Minibinder design against a putative sulfur carrier protein from Gammaproteobacteria

The site on this putative sulfur carrier protein poses a mixed chemical problem. Exposed hydrophobic side chains lie between an acidic loop and a glycine-rich C-terminal tail that offers mostly backbone. A binder has to cover the nonpolar surface without leaving the neighbouring polar groups unpartnered. All structures and binding outcomes here come from computation, and none has been measured.

Target sequence: MSTIQVELPAALQPLADGAAVMALDGTSVGDALAALQARHLAVGQRILTRGGALREHVNIFLDEDDVRALAGLETPLAGYRRMTIVPSVAGG

Starting binder, a helical protein of 66 residues: SLEYIVRVFRKLGNHKALLAFFRALDDYEKNGDKEQFKERSMYIFSRSLSEEIREEAEKELLEFLA

Predicted complex (target, then binder):
């Protein structure tokens, strides 16, 4: 179980009561995102599908590492300090 | 769309440049400063892309900002 600082892009911050950063616990990226959704449902809905998968246009970094180049949602948090959710570039 | 730029950095494995680009985009979405976003993006491109790829990335950026 690790604590990670999760940073939200400006567009999602209103859905988290204005929070730009919050501390969340989990073993994996997916665990931390589930905790995020439990705290702020609307934020989680922008990031995860109903089945709990990462939406195709959502990009996340652990420190400077692209999560999609790692193990995606199963990527362990141990050893990382910050998880950055970045703006979407998709046209939809 | 900026999708080409994201795909290029991802394909090259240059995740630091990709994150820097996303941070520039986030700032642009907050402040609306097109010139700052353009300057930061072109600086990132100039340090991280070959001339041919850089020219295509700049074209995509300018089309997005038009």
């Amino acid at each position: 179980m690790s604590t990670i600082q999760v940073e939200l892009p400006a567009a999602l911050q209103p859905l988290a009561d204005g929070a730009a950063v919050m501390a969340l616990d989990g073993t994996s990226v997916g665990d931390a995102l589930a905790a995020l959704q439990a705290r702020h449902l609307a934020v989680g809905q922008r990031i995860l599908t109903r089945g709990g998968a990462l939406r195709e246009h959502v990009n996340i970094f652990l420190d400077e590492d692209d999560v999609r180049a790692l193990a995606g949602l199963e990527t362990p948090l141990a050893g990382y300090r910050r998880m950055t959710i970045v703006p979407s570039v998709a046209g939809g | 769309s900026l999708e080409y730029i994201v795909r290029v950095f991802r394909k090259l494995g240059n995740h630091k440049a990709l994150l820097a680009f996303f941070r520039a985009l986030d700032d642009y979405e907050k402040n609306g400063d097109k010139e700052q976003f353009k300057e930061r993006s072109m600086y990132i491109f100039s340090r991280s892309l070959s001339e041919e790829i850089r020219e295509e990335a700049e074209k995509e950026l300018l089309e997005f900002l038009a």

Each trial is compared with the reference, the best design up to that point, which is initially the starting binder.

Trial 1. With Tyr43Glu, predicted binding is reduced, and the mutation is dropped. Neither side chain at this position in the binder's third helix makes steady contact with the target. Elsewhere, binder Glu3 loses target Val89 and binder Phe22 loses target Pro87. The effect is presumably indirect, and the contacts do not reveal its cause.

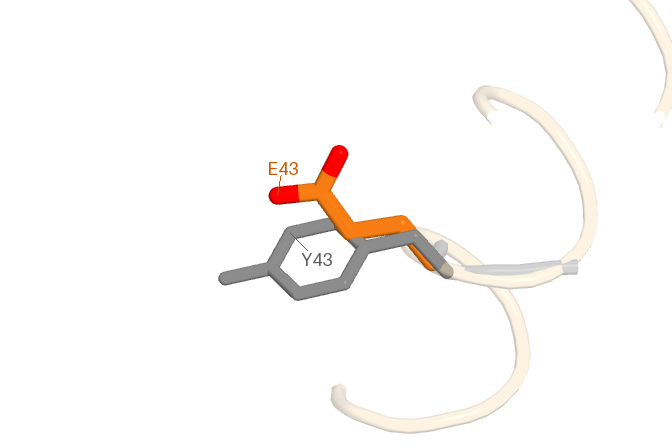
Tyr43Glu, with the old side chain in gray and the new in orange; target residues, blue in the close-ups, are too distant to appear here. These views use one predicted model apiece and draw its polar contacts as dashes; the text follows the consensus of the predictions, so the two can differ.

Trial 2. His15Ser, Leu18Lys and Arg23Lys, all in the second helix, together improve predicted binding and give a new reference. His15 rested against target Asp66, whereas Ser15 touches Asp65 and hydrogen-bonds to the Asp66 backbone. Lys18 keeps leucine's contact with target Phe61 and adds a salt bridge to Asp66, a pairing that suits its hydrocarbon stem and charged tip. Lys23 retains the salt bridge to target Glu7 but trades a hydrogen bond to Thr84 for contact with Val86.

The binder also shifts: its Arg10 switches hydrogen-bond partner from target Asn59 to Ser88, its Leu19 reaches Thr84, and its Leu2 and Glu3 leave Val89. No single mutation can be credited with the gain.

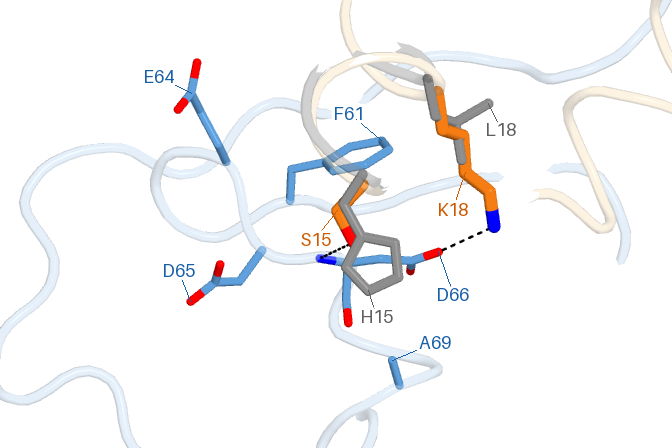
His15Ser and Leu18Lys beside target Phe61, Glu64, Asp65 and Asp66.

Trial 3. Lys18His makes the binder far less likely to bind, by the model, and is discarded. Lysine lay against target Phe61 while pairing with Asp66, but the variant has no reliably placed complex. Histidine is shorter and mostly neutral, so it probably cannot do both jobs. Charge may not be the whole explanation, since the starting binder docks with leucine here.

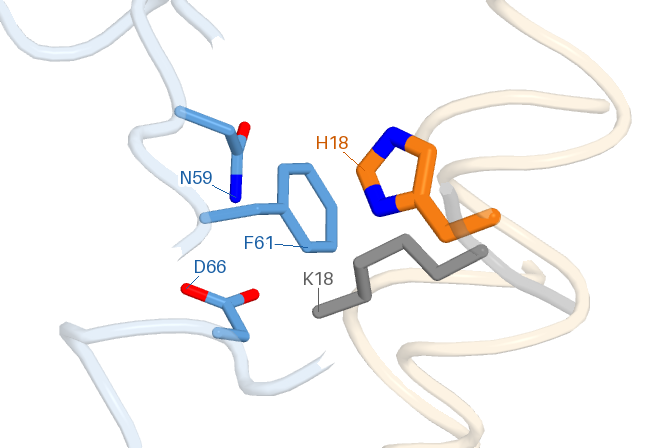
Lys18His near target Asn59, Phe61 and Asp66.

Trial 4. Ser15Val sharply reduces predicted binding, so serine stays. Ser15 touched target Asp65 and hydrogen-bonded to the Asp66 backbone; with valine, the model settles on no dependable arrangement. A branched, nonpolar side chain plausibly suits this acidic loop poorly, whereas serine and the original histidine are both polar.

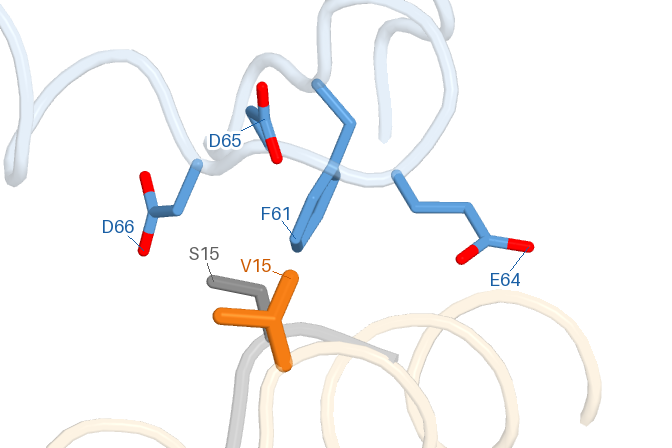
Ser15Val with target Phe61, Glu64, Asp65 and Asp66.

Trial 5. Glu29Arg is more likely to bind, by the model, and becomes the reference. At this position late in the second helix, glutamate hydrogen-bonded to the backbone of target Gly91. Arginine bonds to the backbone of both Val89 and Ala90, and its several hydrogen-bond donors probably suit the tail's exposed carbonyls. Meanwhile, binder Lys23 gains contact with target Thr84, and binder Arg10 gives up a hydrogen bond to Ser88.

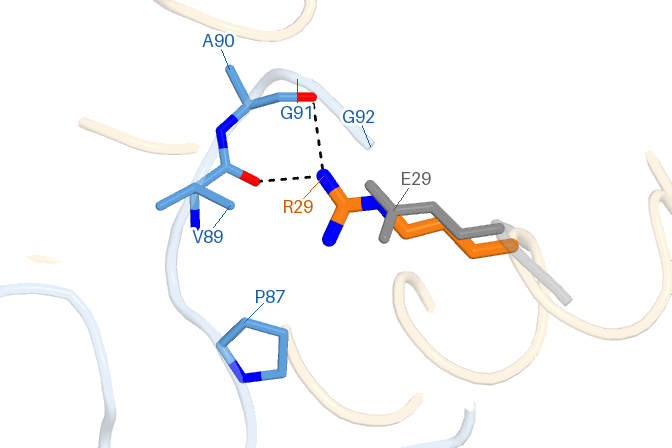
Glu29Arg alongside target Pro87, Val89, Ala90, Gly91 and Gly92.

Trial 6. Leu19Phe leaves predicted binding essentially unchanged, and leucine is retained. Both side chains lie against target Phe61, Glu64 and Thr84, so this part of the second helix seems to have room for a ring. Any benefit may be offset by binder Ser15 losing its contacts with the acidic loop and Lys23 losing target Val86.

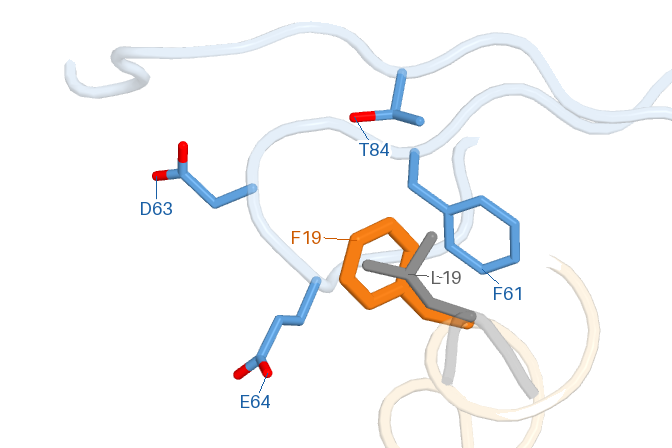
Leu19Phe among target Phe61, Asp63, Glu64 and Thr84.

Trial 7. Predicted binding is greatly reduced by Phe22Tyr, which is rejected. Phenylalanine, midway along the second helix, contacted target Val86 and Ser88. Tyrosine touches Asn59, Phe61, Val86 and Val89 and hydrogen-bonds to Asn59. However, binder Val6 loses target Ala90, and binder Arg10 loses its packing and backbone hydrogen bond at Ser88. Accommodating the hydroxyl appears to cost the first helix part of its hold on the tail.

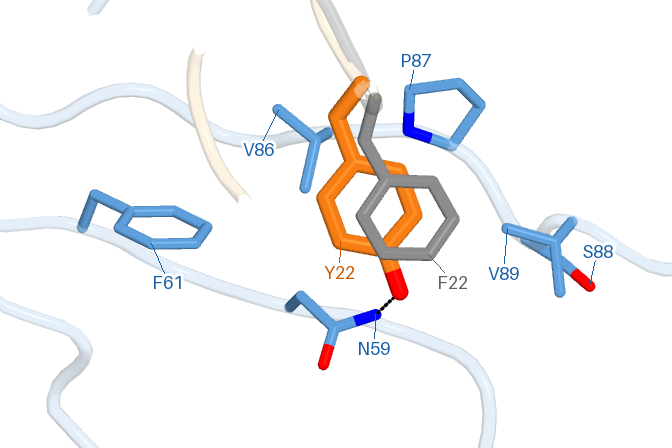
Phe22Tyr with target Asn59, Phe61 and Val86 through Val89.

Trial 8. Lys16Gln, Lys23Tyr and Asp26Lys together leave the binder much less likely to bind, by the model, and none is kept. In the reference, Lys16 touches target Glu64, and Lys23 pairs with Glu7 while contacting Thr84 and Val86. Asp26 rests on Pro9 and hydrogen-bonds to the Ala10 backbone. The variant cannot be placed with confidence. Removing two positive charges near glutamates and reversing the charge at position 26 could each contribute, but their effects cannot be separated.

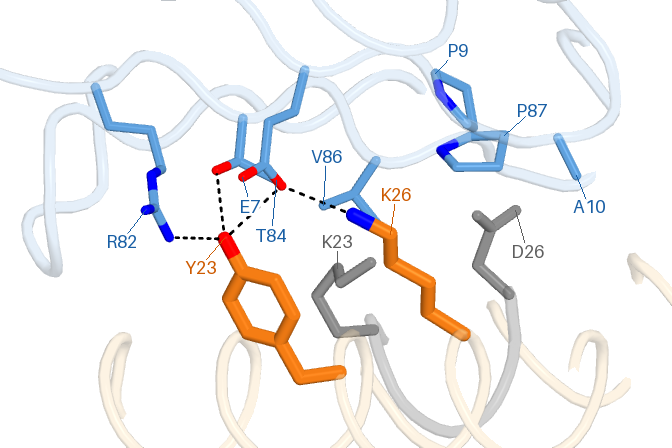
Lys23Tyr and Asp26Lys near target Glu7, Pro9, Ala10, Thr84 and Val86.

Trial 9. Val6Arg brings a large drop in predicted binding and is set aside. Valine, in the first helix, nestled against target Val89 and Ala90, while arginine only grazes Ser88. Binder Arg10 and Arg29 also lose their hydrogen bonds to the tail's backbone. A long, charged side chain seems to disrupt a small hydrophobic contact that helps position the tail.

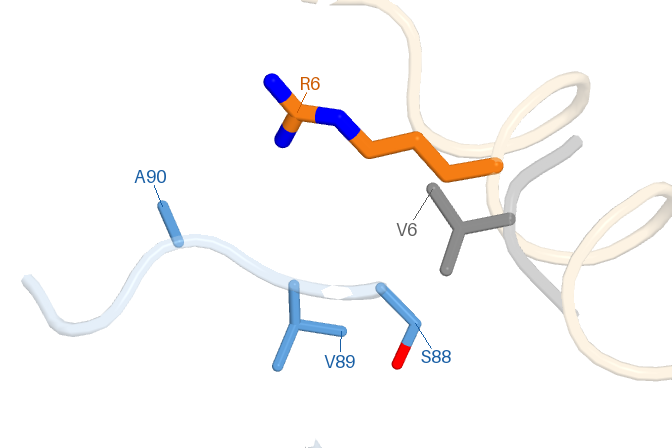
Val6Arg next to target Ser88, Val89 and Ala90.

Trial 10. Glu3Lys improves predicted binding and is carried forward in the new reference. Glutamate, near the start of the first helix, lay against target Ala90, which lysine merely brushes. Binder Lys23 also loses contact with target Thr84 and Val86. These changes do not explain the gain, although a more positive binder may better complement the acidic site.

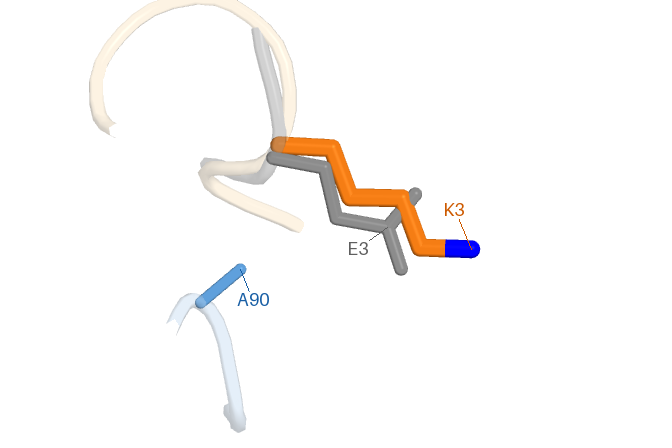
Glu3Lys beside target Ala90.

Trial 11. The combination of Phe22Leu, Arg40Lys and Ser50Pro reduces predicted binding, so the reference stands. Leu22 keeps phenylalanine's contacts with target Val86 and Ser88 and adds Asn59 and Phe61. Positions 40, in the third helix, and 50, in a loop, have no lasting target contact before or after. Binder Leu2 gains target Val89, but Val6 loses Ala90 and Arg10 loses Ser88. The resemblance to trial 7 suggests position 22 is responsible, though it is not isolated here.

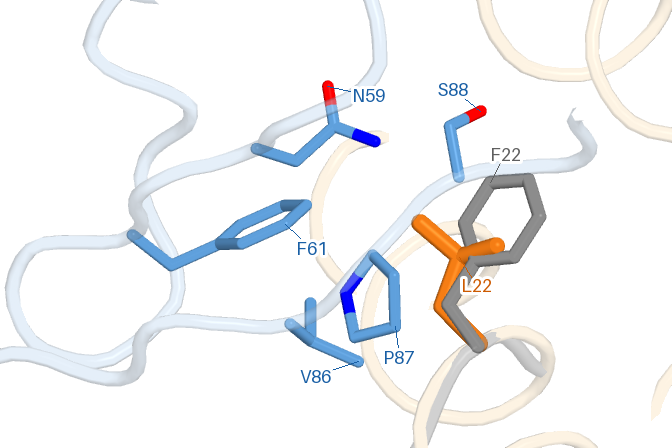
Phe22Leu with target Asn59, Phe61, Val86, Pro87 and Ser88.

Trial 12. Leu25Tyr is far less likely to bind, by the model, and is not adopted. Both side chains at this second-helix position only skim target Val89, but binder Arg29 loses its hydrogen bond to that residue's backbone. The larger ring may disturb the tail, though the contacts say little about why the penalty is so large.

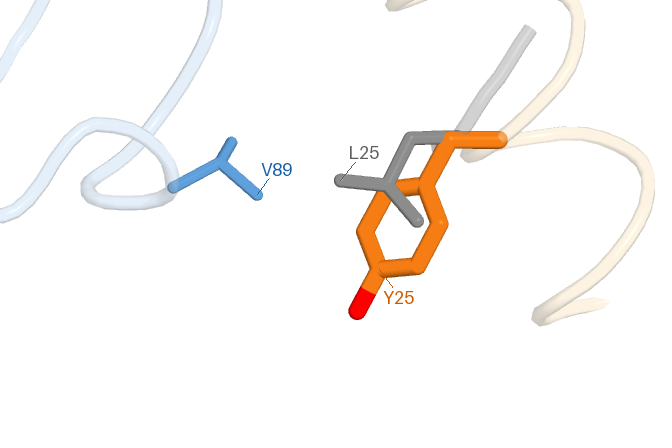
Leu25Tyr near target Val89.

Trial 13. With Arg29Leu, predicted binding is heavily reduced, and arginine remains. Arginine lay against target Val89 and hydrogen-bonded to its backbone, while leucine makes no persistent contact. Binder Lys30 also loses its hydrogen bond to target Gln13. Together with trial 5, this suggests that the position needs reach and hydrogen-bond donors.

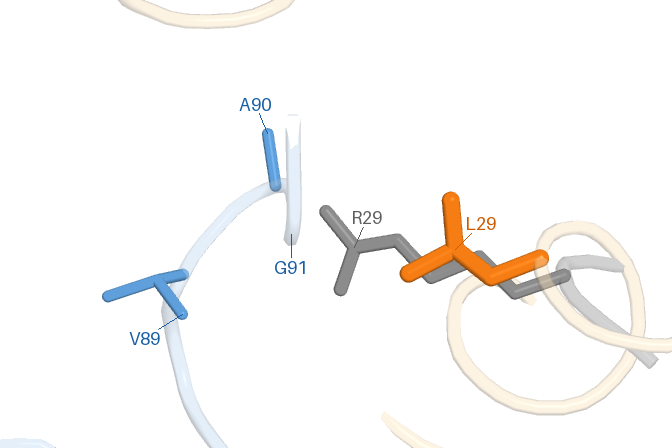
Arg29Leu with target Val89, Ala90 and Gly91.

Trial 14. Arg10Met, Lys16Met and Lys30Pro jointly cause a steep fall in predicted binding and are abandoned. Arg10 contacted and hydrogen-bonded to target His57 and Ser88, whereas methionine keeps only nonpolar contact with Ser88. Met16 touches target Glu64, as lysine did. Pro30 loses lysine's contact with target Ala10 and hydrogen bond to Gln13. It may also distort the helix, as binder Arg29 releases the Val89 backbone. How the loss divides among the three is unknown.

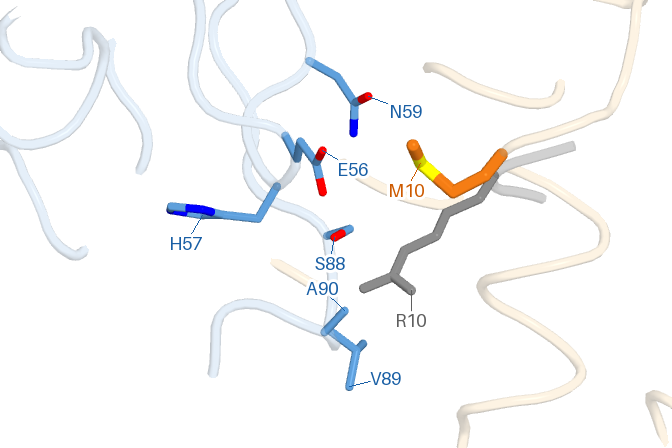
Arg10Met near target His57, Asn59, Ser88 and Val89.

Trial 15. Leu19Ala makes the design much less likely to bind, by the model, and leucine is kept. Leu19 covered target Phe61, Glu64 and Thr84, and without it no convincing complex emerges. Since phenylalanine is tolerated here, the likely requirement is hydrophobic bulk that a methyl group cannot supply.

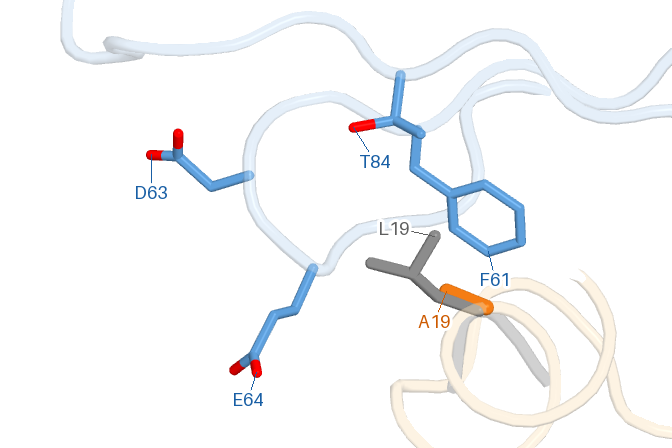
Leu19Ala, overlaid on the earlier design's pose, with target Phe61, Asp63, Glu64 and Thr84.

Trial 16. Predicted binding is reduced with Val6Ile, which is not retained. Isoleucine contacts target Val89 and Ala90 just as valine does, so the contacts offer no explanation. The fit may be too snug for an extra carbon.

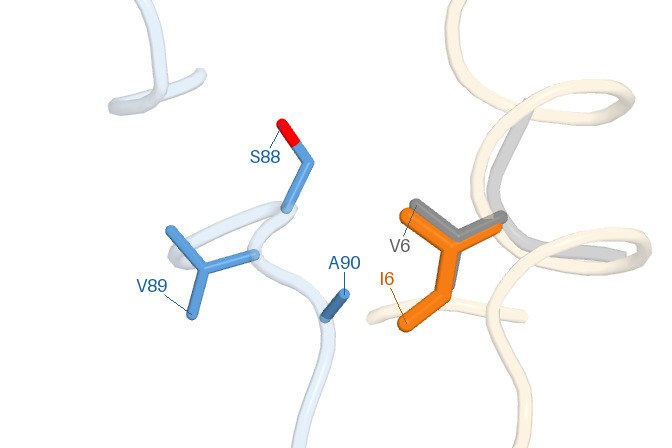
Val6Ile against target Ser88, Val89 and Ala90.

The best design is the reference from trial 10, carrying Glu3Lys, His15Ser, Leu18Lys, Arg23Lys and Glu29Arg. Its interface is confidently modelled, and its predicted binding is greatly improved over the start.

Final binder: SLKYIVRVFRKLGNSKAKLAFFKALDDYRKNGDKEQFKERSMYIFSRSLSEEIREEAEKELLEFLA

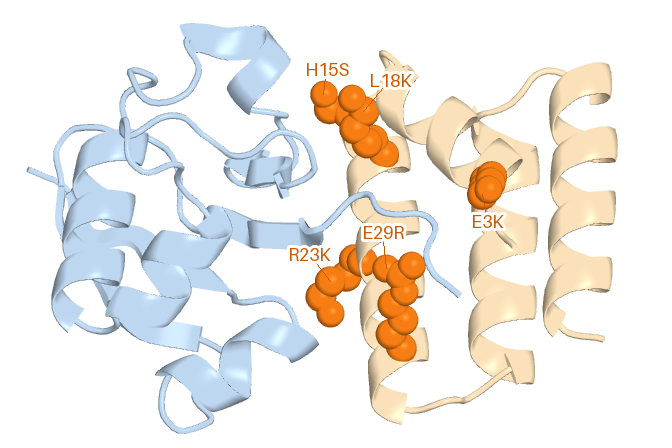
The final complex, with the target in pale blue, the binder in pale orange and the side chains that differ from the start as orange spheres.

For this target, the predictions favor a hydrophobic centre with polar anchors around it. On the binder, the centre needs leucine or phenylalanine at 19 over target Phe61, phenylalanine at 22 against Val86, and a compact valine at 6 against Val89 and Ala90. The acidic loop is best met by binder Ser15 and Lys18, and the tail's backbone by Arg29. Lysine is preferred to glutamate at binder position 3, for unclear reasons.

Binder Arg10, Lys16, Lys23, Asp26 and Lys30 complete the rim, meeting target His57 and Ser88, Glu64, Glu7, Ala10 and Gln13 respectively, though these are mutated only in groups. The predictions argue against shrinking binder position 19, enlarging 6, placing tyrosine at 22 or 25, using histidine at 18, or making 15 or 29 nonpolar. Extra contacts at one position are no gain, by the model, when the binder loses its hold on the tail to make them.